The target was serine-threonine kinase receptor-associated protein.

Target sequence: MRPILLQGHERSITQIKYNREGDLLFSVAKDTVTNVWYSVNGERLGTYNGHTGAVWCVDCDWDTKNVLTGSADNSCRLWDCQTGKQLALLETNSAVRTCGFDYSGNIIMFSTDKQMGYQCFLNFFDLRDPQQIGTCT

Starting minibinder: GAEKHLRRMARLIEEIRKLAKKYPDGKGGEKEIERNKREFVKQLRRVIKEAKGRKEVVDLIEEYINRTKGAENPHILKFFARRAHFRVRRLLQ

Predicted starting complex, target first:
């Protein structure tokens, strides 16, 4: 088996994820770029542009409809997987280090860096109702 | 049966890839892009005929026919074409 070369990041790749079907690969890096690749041959299918800092985390929902990214630019961003359109921007007070969808794809979760001795914060946002945000310790 | 249609789809994907490189926003290549879009949809419909009534194959193909028709530029068209070919091939195996 020969490795697939992903040439489209200028800085260190910080995370990679497959979608459920395994035909798409998502990569994020310190160069602020999020790429989607065709996993079979490594062809870059698109780029999600908007972050202004290192991108730390990426997730794709179960149905391969949306992509979620978290960044040192203190934001979590939601993207339409197929068009690359930014669907939402959630501003945070510190870098977003982890992110993910629930099984339904209707709820996103993300964590922010610890500040001032606080325990881990986990934020929830219901994409059907943008006024719902939860935290846990 | 369906293998020849899948091979034609793969050839069309290569043409779409070349068109996306030559016309990144689609401007100047509209007729060629639309022709390849129509041919790709045609192959998807031919695969339906080979599906022998399998609902999961028909439903998937109809979804990708709609997405392909709605593709705004050749990169999006390529995205849908790659995904359609992969997923249809997997279901028919």
């Amino acid at each position: 088996m020969r490795p697939i070369l992903l040439q489209g990041h200028e800085r260190s790749i910080t995370q990679i994820k497959y979608n459920r079907e395994g035909d798409l690969l998502f990569s994020v890096a310190k160069d602020t770029v999020t790429n989607v690749w065709y996993s079979v041959n490594g062809e870059r299918l698109g780029t999600y542009n908007g972050h202004t800092g290192a991108v730390w985390c990426v997730d794709c929902d179960w149905d391969t409809k949306n992509v979620l990214t978290g960044s040192a630019d203190n934001s979590c961003r939601l993207w339409d997987c197929q068009t690359g359109k930014q669907l939402a921007l959630l501003e945070t007070n510190s870098a977003v280090r982890t992110c993910g969808f629930d099984y339904s794809g209707n709820i996103i979760m993300f964590s922010t860096d610890k500040q001032m001795g606080y325990q881990c914060f986990l934020n929830f946002f219901d994409l059907r109702d943008p006024q719902q945000i939860g935290t846990c310790t | 049966g369906a293998e020849k249609h899948l091979r034609r789809m793969a050839r069309l994907i290569e043409e779409i890839r070349k068109l996306a490189k030559k016309y990144p926003d689609g401007k100047g290549g509209e007729k060629e892009i639309e022709r390849n879009k129509r041919e790709f949809v045609k192959q998807l419909r031919r695969v339906i005929k080979e599906a022998k009534g399998r609902k999961e194959v028909v439903d998937l193909i109809e979804e990708y026919i709609n997405r392909t028709k709605g593709a705004e530029n050749p990169h999006i068209l390529k995205f849908f074409a790659r995904r359609a070919h992969f997923r249809v091939r997997r279901l028919l195996q």

All structures and changes in binding described here were predicted, not measured.

The first variant was Arg83Asp. On the binder's fourth helix, Arg83 formed salt bridges with target Glu21 and Asp23 and lay against Leu24 and Thr64. The short version for Arg83Asp: far worse predicted binding. The variant could not be placed confidently on the target, plausibly because an acid now faced two other acids. The starting design remained the current lead.

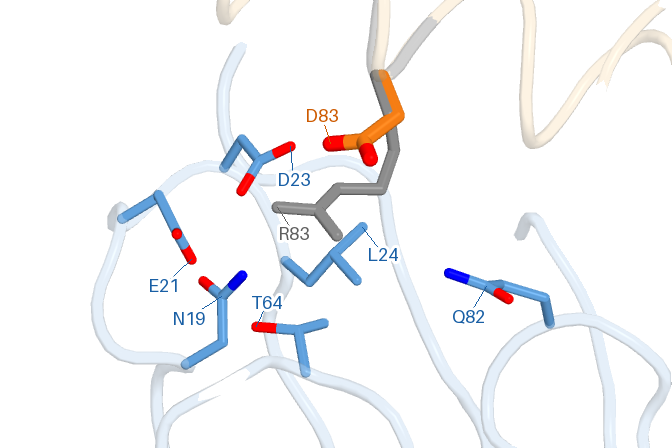
Arg83Asp laid onto the earlier pose, with the old side chain gray, the new one orange, and target residues including Glu21, Asp23 and Leu24 blue. Here and below, any dashes link polar atoms that lie close in one sampled model; the text follows the consensus of the predictions, so the two can differ.

Arg82Tyr changed the neighboring arginine, which touched target Tyr38 and paired with Glu43. It left the binder's predicted hold on the target far tighter. The tyrosine rested against target Tyr38, Glu43 and Leu45, while binder Lys78 gained contact with target Leu45 and a hydrogen bond to the Arg44 backbone. A broad ring apparently suited this partly hydrophobic surface better than a charge did. This variant became the current lead.

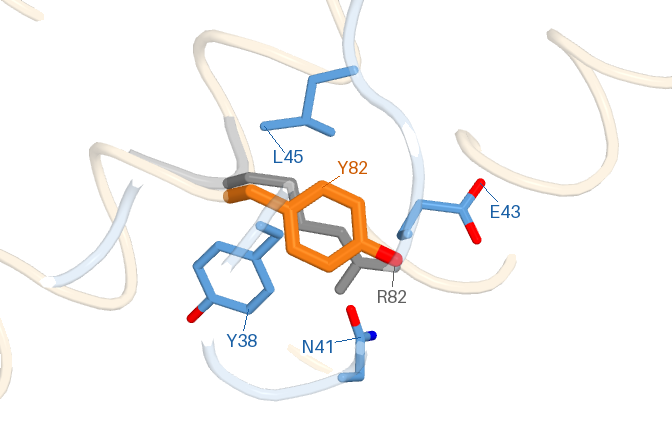
Arg82Tyr beside target Tyr38, Asn41, Glu43 and Leu45.

His75Val+Arg83His+Phe86Arg+Arg87His altered four positions on the same helix. His75 grazed target Leu45, Arg83 paired with Glu21 and Asp23, Phe86 covered Asp23, Tyr38 and Val40, and Arg87 paired with Glu21. The computed outcome was a greatly destabilized complex, with no reliable binding position. Losing both arginines and an aromatic ring may have been responsible, but the effects could not be separated.

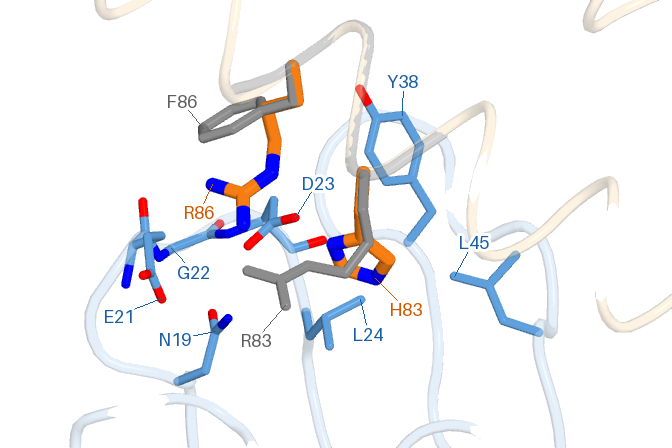
Phe86Arg and Arg83His laid onto the earlier pose, near target Glu21, Asp23, Leu24 and Tyr38.

Phe79Val replaced a ring that lay among target Leu24, Leu45, Cys81 and Gln82. The predicted binding verdict was unfavorable. Of those four partners, valine reached only Leu45, suggesting that hydrophobic character was not enough without the size to span the patch.

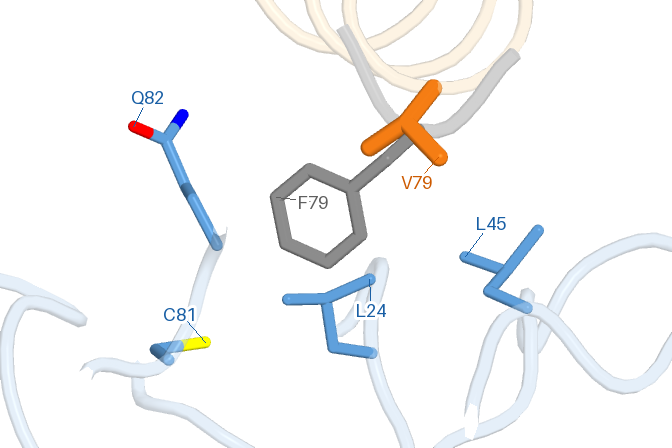
Phe79Val with target Leu24, Leu45, Cys81 and Gln82.

Next came Lys78Glu+Arg83Glu+Phe86Leu+Arg87Met. Lys78 engaged target Glu43, Arg44 and Leu45, the arginines met the loop carrying Glu21 and Asp23, and Phe86 covered Asp23, Tyr38 and Val40. In short, binding was predicted to be far worse, and no dependable arrangement emerged. Both new glutamates would have faced target acids, so repulsion was a reasonable explanation, though neither was tested alone.

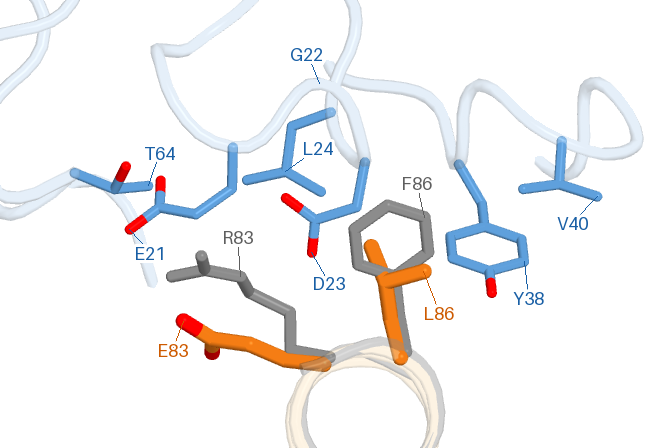
Arg83Glu and Phe86Leu laid onto the earlier pose, near target Glu21, Asp23, Tyr38 and Val40.

Leu91Arg changed a residue near the end of the fourth helix that had no consistent target contact. It left the modelled hold tighter. Arg91 formed a salt bridge with target Glu21, while binder Arg83 gave up its own bridge to that residue. Elsewhere, binder Arg17 paired with target Glu43 and binder Tyr82 hydrogen-bonded to target Asn41 and Glu43, although binder Lys78 lost its recently gained contacts. Another positive charge beside the acidic loop probably helped. The mutation joined Arg82Tyr in the current lead.

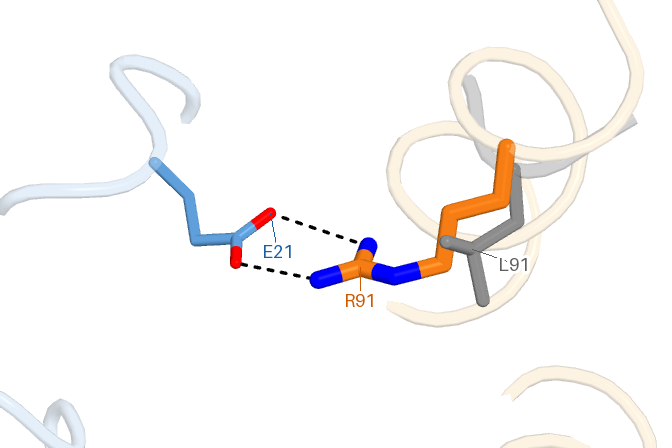
Leu91Arg with target Glu21.

Phe79Leu+Phe80Leu+Tyr82Val+Arg83Asn changed the middle of the helix. Phe79 spanned the patch around target Leu24 and Leu45, Phe80 touched Gln82, Tyr82 met Tyr38, Asn41, Glu43 and Leu45, and Arg83 paired with Asp23. The predicted outcome was a much less stable complex, whose geometry was uncertain. Shrinking four side chains at once presumably removed too much of the contact surface.

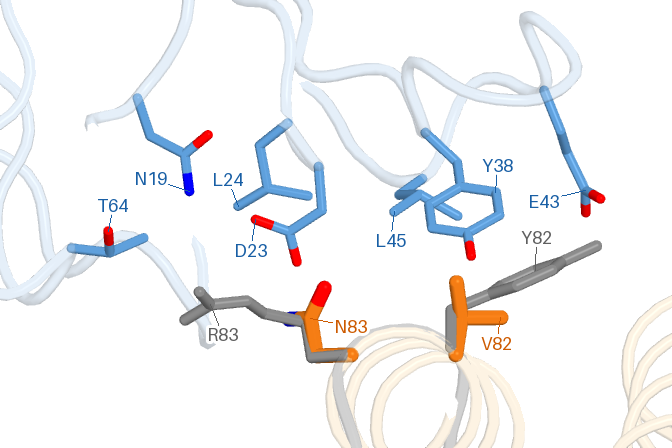
Arg83Asn and Tyr82Val laid onto the earlier pose, near target Asp23, Leu24, Tyr38 and Glu43.

Arg17His lay on the binder's first helix, where the arginine rested against target Glu43 in a salt bridge. The computed verdict on binding was strongly unfavorable. Histidine still touched that glutamate and hydrogen-bonded to it, but binder Lys78 lost its packing against it and binder Tyr82 its hydrogen bond. A shorter, mostly neutral side chain may have supported this cluster less well.

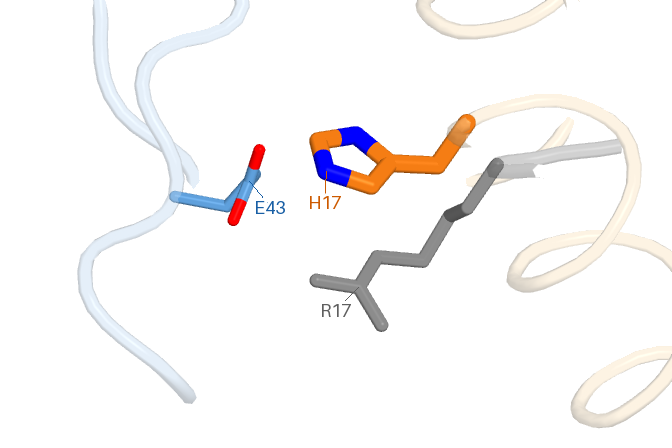
Arg17His with target Glu43.

Phe86Glu replaced a ring that, in the current lead, lay over target Asp23 and Val40. The short version: binding was predicted to be much weaker. The glutamate touched target Tyr38 and Val40, but it probably paid a price for putting a charge against nonpolar groups, close to the acidic Asp23.

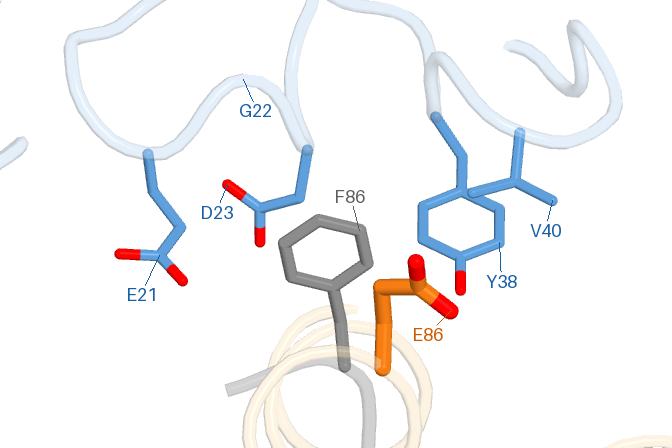
Phe86Glu with target Glu21, Asp23, Tyr38 and Val40.

Tyr82Lys exchanged the ring that rested on target Tyr38, Glu43 and Leu45 and hydrogen-bonded to Asn41 and Glu43. It left the expected hold far looser, and the binder found no convincing placement. As with the original arginine, a flexible positive side chain seemed a poor substitute for the ring, even with an acid nearby.

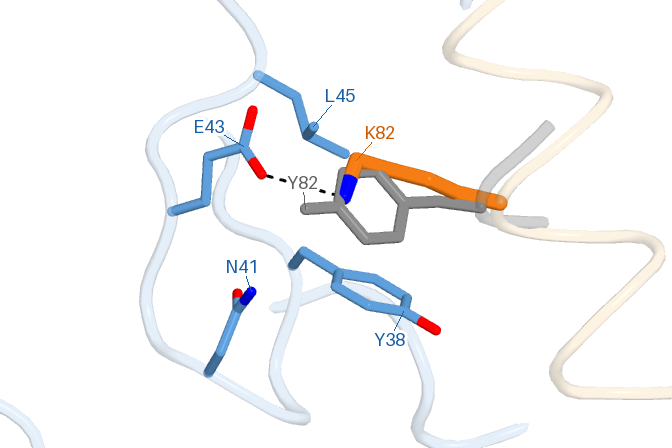
Tyr82Lys with target Tyr38, Asn41, Glu43 and Leu45.

Phe79Ile+Phe80Glu+Arg83Leu+Phe86Ser replaced three rings and an arginine. Phe79 covered the patch around target Leu24 and Leu45, Phe80 touched Gln82, Arg83 paired with Asp23, and Phe86 lay on Asp23 and Val40. The modelled outcome was a destabilized complex. Ile79 reached only target Leu45 and Leu83 touched Asp23 and Leu24, while Glu80 and Ser86 hydrogen-bonded to target Gln82 and Asp23, respectively. Binder Arg87 and Arg90 also found new salt bridges to the acidic loop. These polar contacts may have offset part of what was lost.

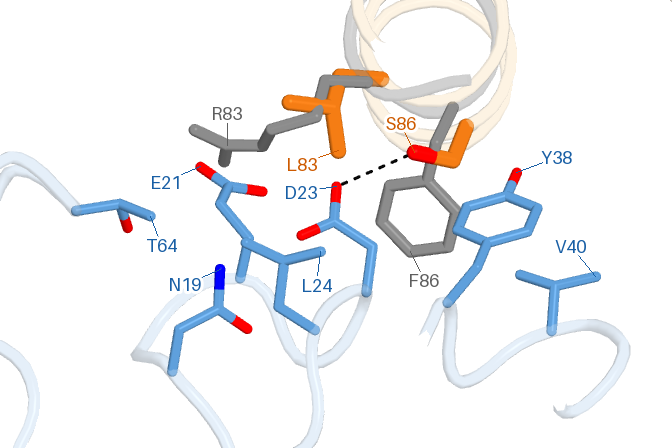
Arg83Leu and Phe86Ser with target Asp23, Leu24, Tyr38 and Val40.

In Asn36Leu+Gln43Glu+His75Asn+Phe80Val, the first two mutations sat on the binder's second helix and the others on its fourth. Of the old residues, only Phe80 had a steady partner, target Gln82. The predicted binding verdict was favorable. Val80 kept that contact, Asn75 brushed target Leu45, and the second-helix positions still made no lasting contact. Binder Ile76 settled against target Gln82 and Thr83, and binder Lys78 regained its bond to the target Arg44 backbone, while the binder's Arg17 salt bridge and Tyr82 hydrogen bonds disappeared. This exchange did not clearly explain the gain, and no single mutation could be credited. All four entered the current lead.

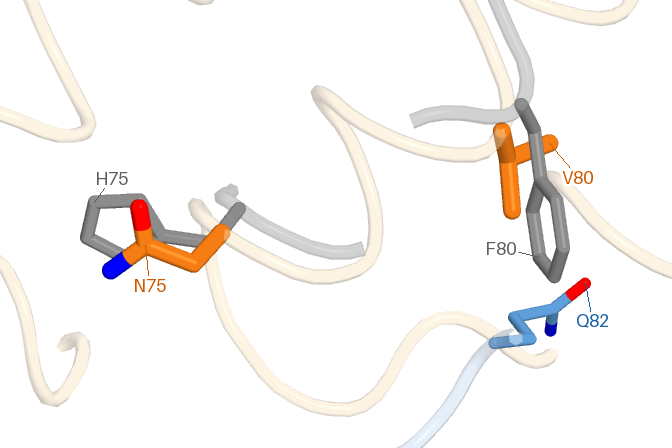
Phe80Val and His75Asn with target Gln82.

Ile76Tyr changed the residue now lying against target Gln82 and Thr83. In brief, binding was expected to be worse. Tyrosine kept only the Thr83 contact, and binder Val80 also lost touch with target Gln82. The larger ring may have fitted less snugly against this loop.

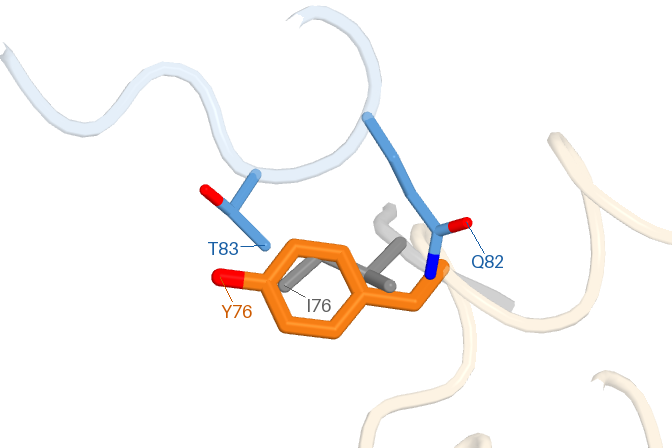
Ile76Tyr with target Gln82 and Thr83.

Arg87Leu replaced an arginine that both leaned on target Glu21 and formed a salt bridge with it. It left the predicted hold about as it was. Leucine preserved the packing, and the charge was perhaps dispensable because binder Arg91 also paired with that glutamate. The current lead kept Arg87.

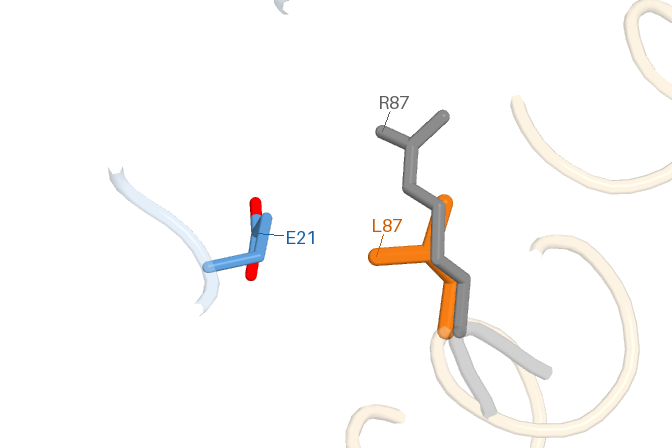
Arg87Leu with target Glu21.

Arg67Thr+Lys78Trp+Val80His+Tyr82Ala included a third-helix residue, Arg67, that hydrogen-bonded to target Gln82. Lys78 engaged target Glu43, Arg44 and Leu45, Val80 touched Gln82, and Tyr82 covered Tyr38, Glu43 and Leu45. The computed outcome was strong destabilization of the complex. Thr67 made no steady contact, Trp78 offered packing without the polar bonds, and Ala82 reached only target Tyr38. His80 added a hydrogen bond to target Gln82, apparently too little to balance the combined losses.

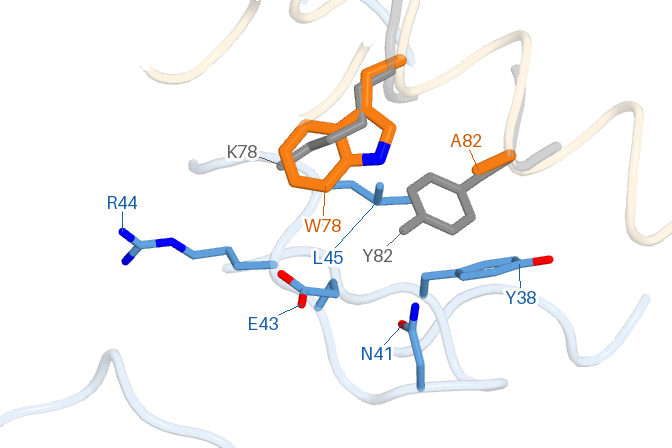
Lys78Trp and Tyr82Ala with target Tyr38, Glu43, Arg44 and Leu45.

Arg83Asn, earlier part of a group, now came alone. The arginine paired with target Asp23 and lay against Leu24 and Thr64. The modelled binding verdict was strongly unfavorable. Asparagine only skimmed target Asp23 and Leu24, and binder Arg91 came close to the like charge of target Arg20. Since even a neutral replacement fared badly, arginine probably contributed through both its reach and its charge.

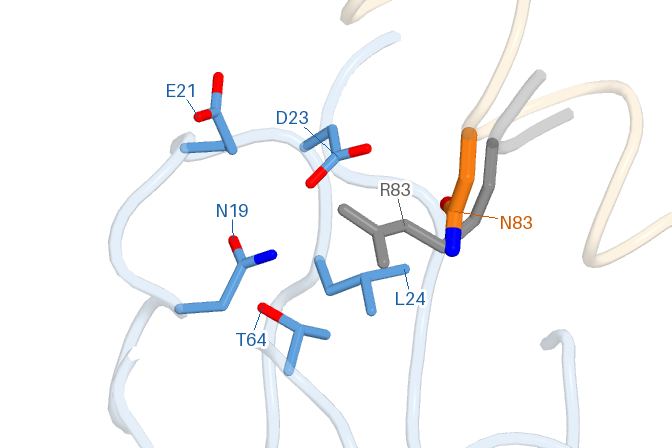
Arg83Asn with target Glu21, Asp23, Leu24 and Thr64.

In Arg67Lys+Phe79Leu+Phe86Leu+Arg87Ala, the old arginines engaged target Gln82 and Glu21, respectively, while Phe79 covered the patch around target Leu24 and Leu45 and Phe86 lay on Asp23, Tyr38 and Val40. The short version: far poorer predicted binding. Lys67 scarcely reached target Gln82, Leu79 kept only Leu45, and Ala87 had no regular partner, although Leu86 retained the ring's neighbors. The loss at position 79 resembled that with valine and may have contributed, but it was not isolated here.

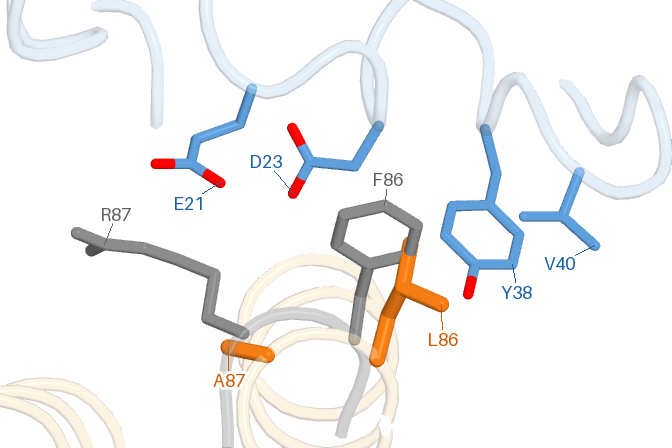
Phe86Leu and Arg87Ala with target Glu21, Asp23, Tyr38 and Val40.

Tyr82Asn replaced the ring lying across target Tyr38, Glu43 and Leu45. It left the computed hold far looser. Asparagine touched only target Tyr38, supporting the idea that this position depended on the breadth of the ring.

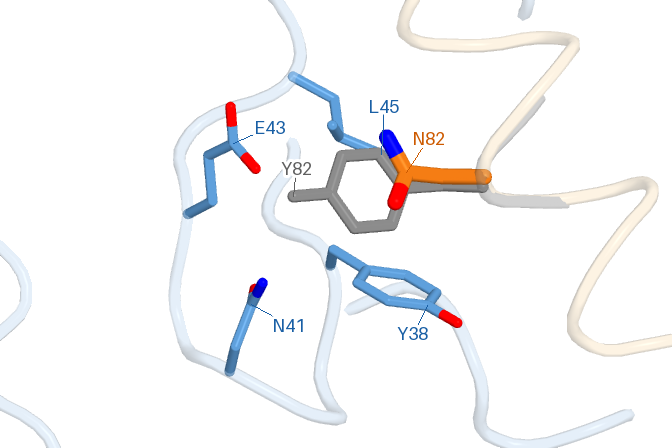
Tyr82Asn with target Tyr38, Asn41, Glu43 and Leu45.

The best design overall carried Asn36Leu+Gln43Glu+His75Asn+Phe80Val+Arg82Tyr+Leu91Arg. It was predicted to bind far better than the start, with a confidently modelled interface.

Final sequence: GAEKHLRRMARLIEEIRKLAKKYPDGKGGEKEIERLKREFVKELRRVIKEAKGRKEVVDLIEEYINRTKGAENPNILKFVAYRAHFRVRRRLQ

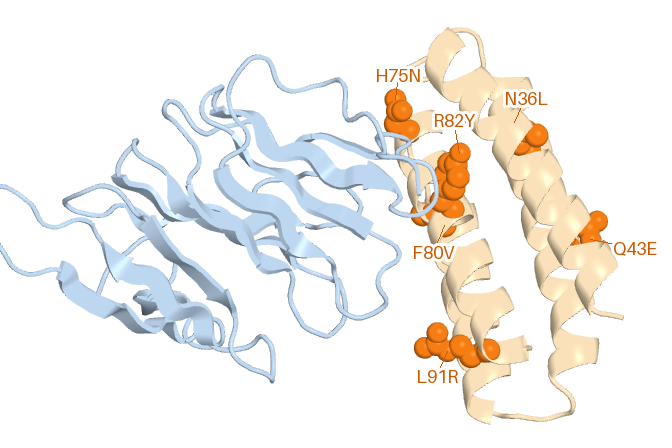
The whole final complex, with the target pale blue, the binder pale orange and the side chains that differ from the start as orange spheres.

The predictions favored a binder whose fourth helix combined aromatic packing with well-placed positive charges. The preferred rings were Phe79 across target Leu24, Leu45, Cys81 and Gln82, Tyr82 across target Tyr38, Glu43 and Leu45, and Phe86 over target Asp23, Tyr38 and Val40. Around them, binder Arg83 reached target Asp23, Arg91 reached target Glu21, and Lys78 joined the first helix's Arg17 at target Glu43, though Lys78 was never changed alone. At the edges of the binder's interface, isoleucine was preferred to tyrosine at position 76, while position 80 accepted valine and position 87 accepted leucine. The predictions argued against acids at binder positions 83 and 86, shorter side chains at 17, 79 and 83, and trading the ring at 82 for a small or positively charged residue.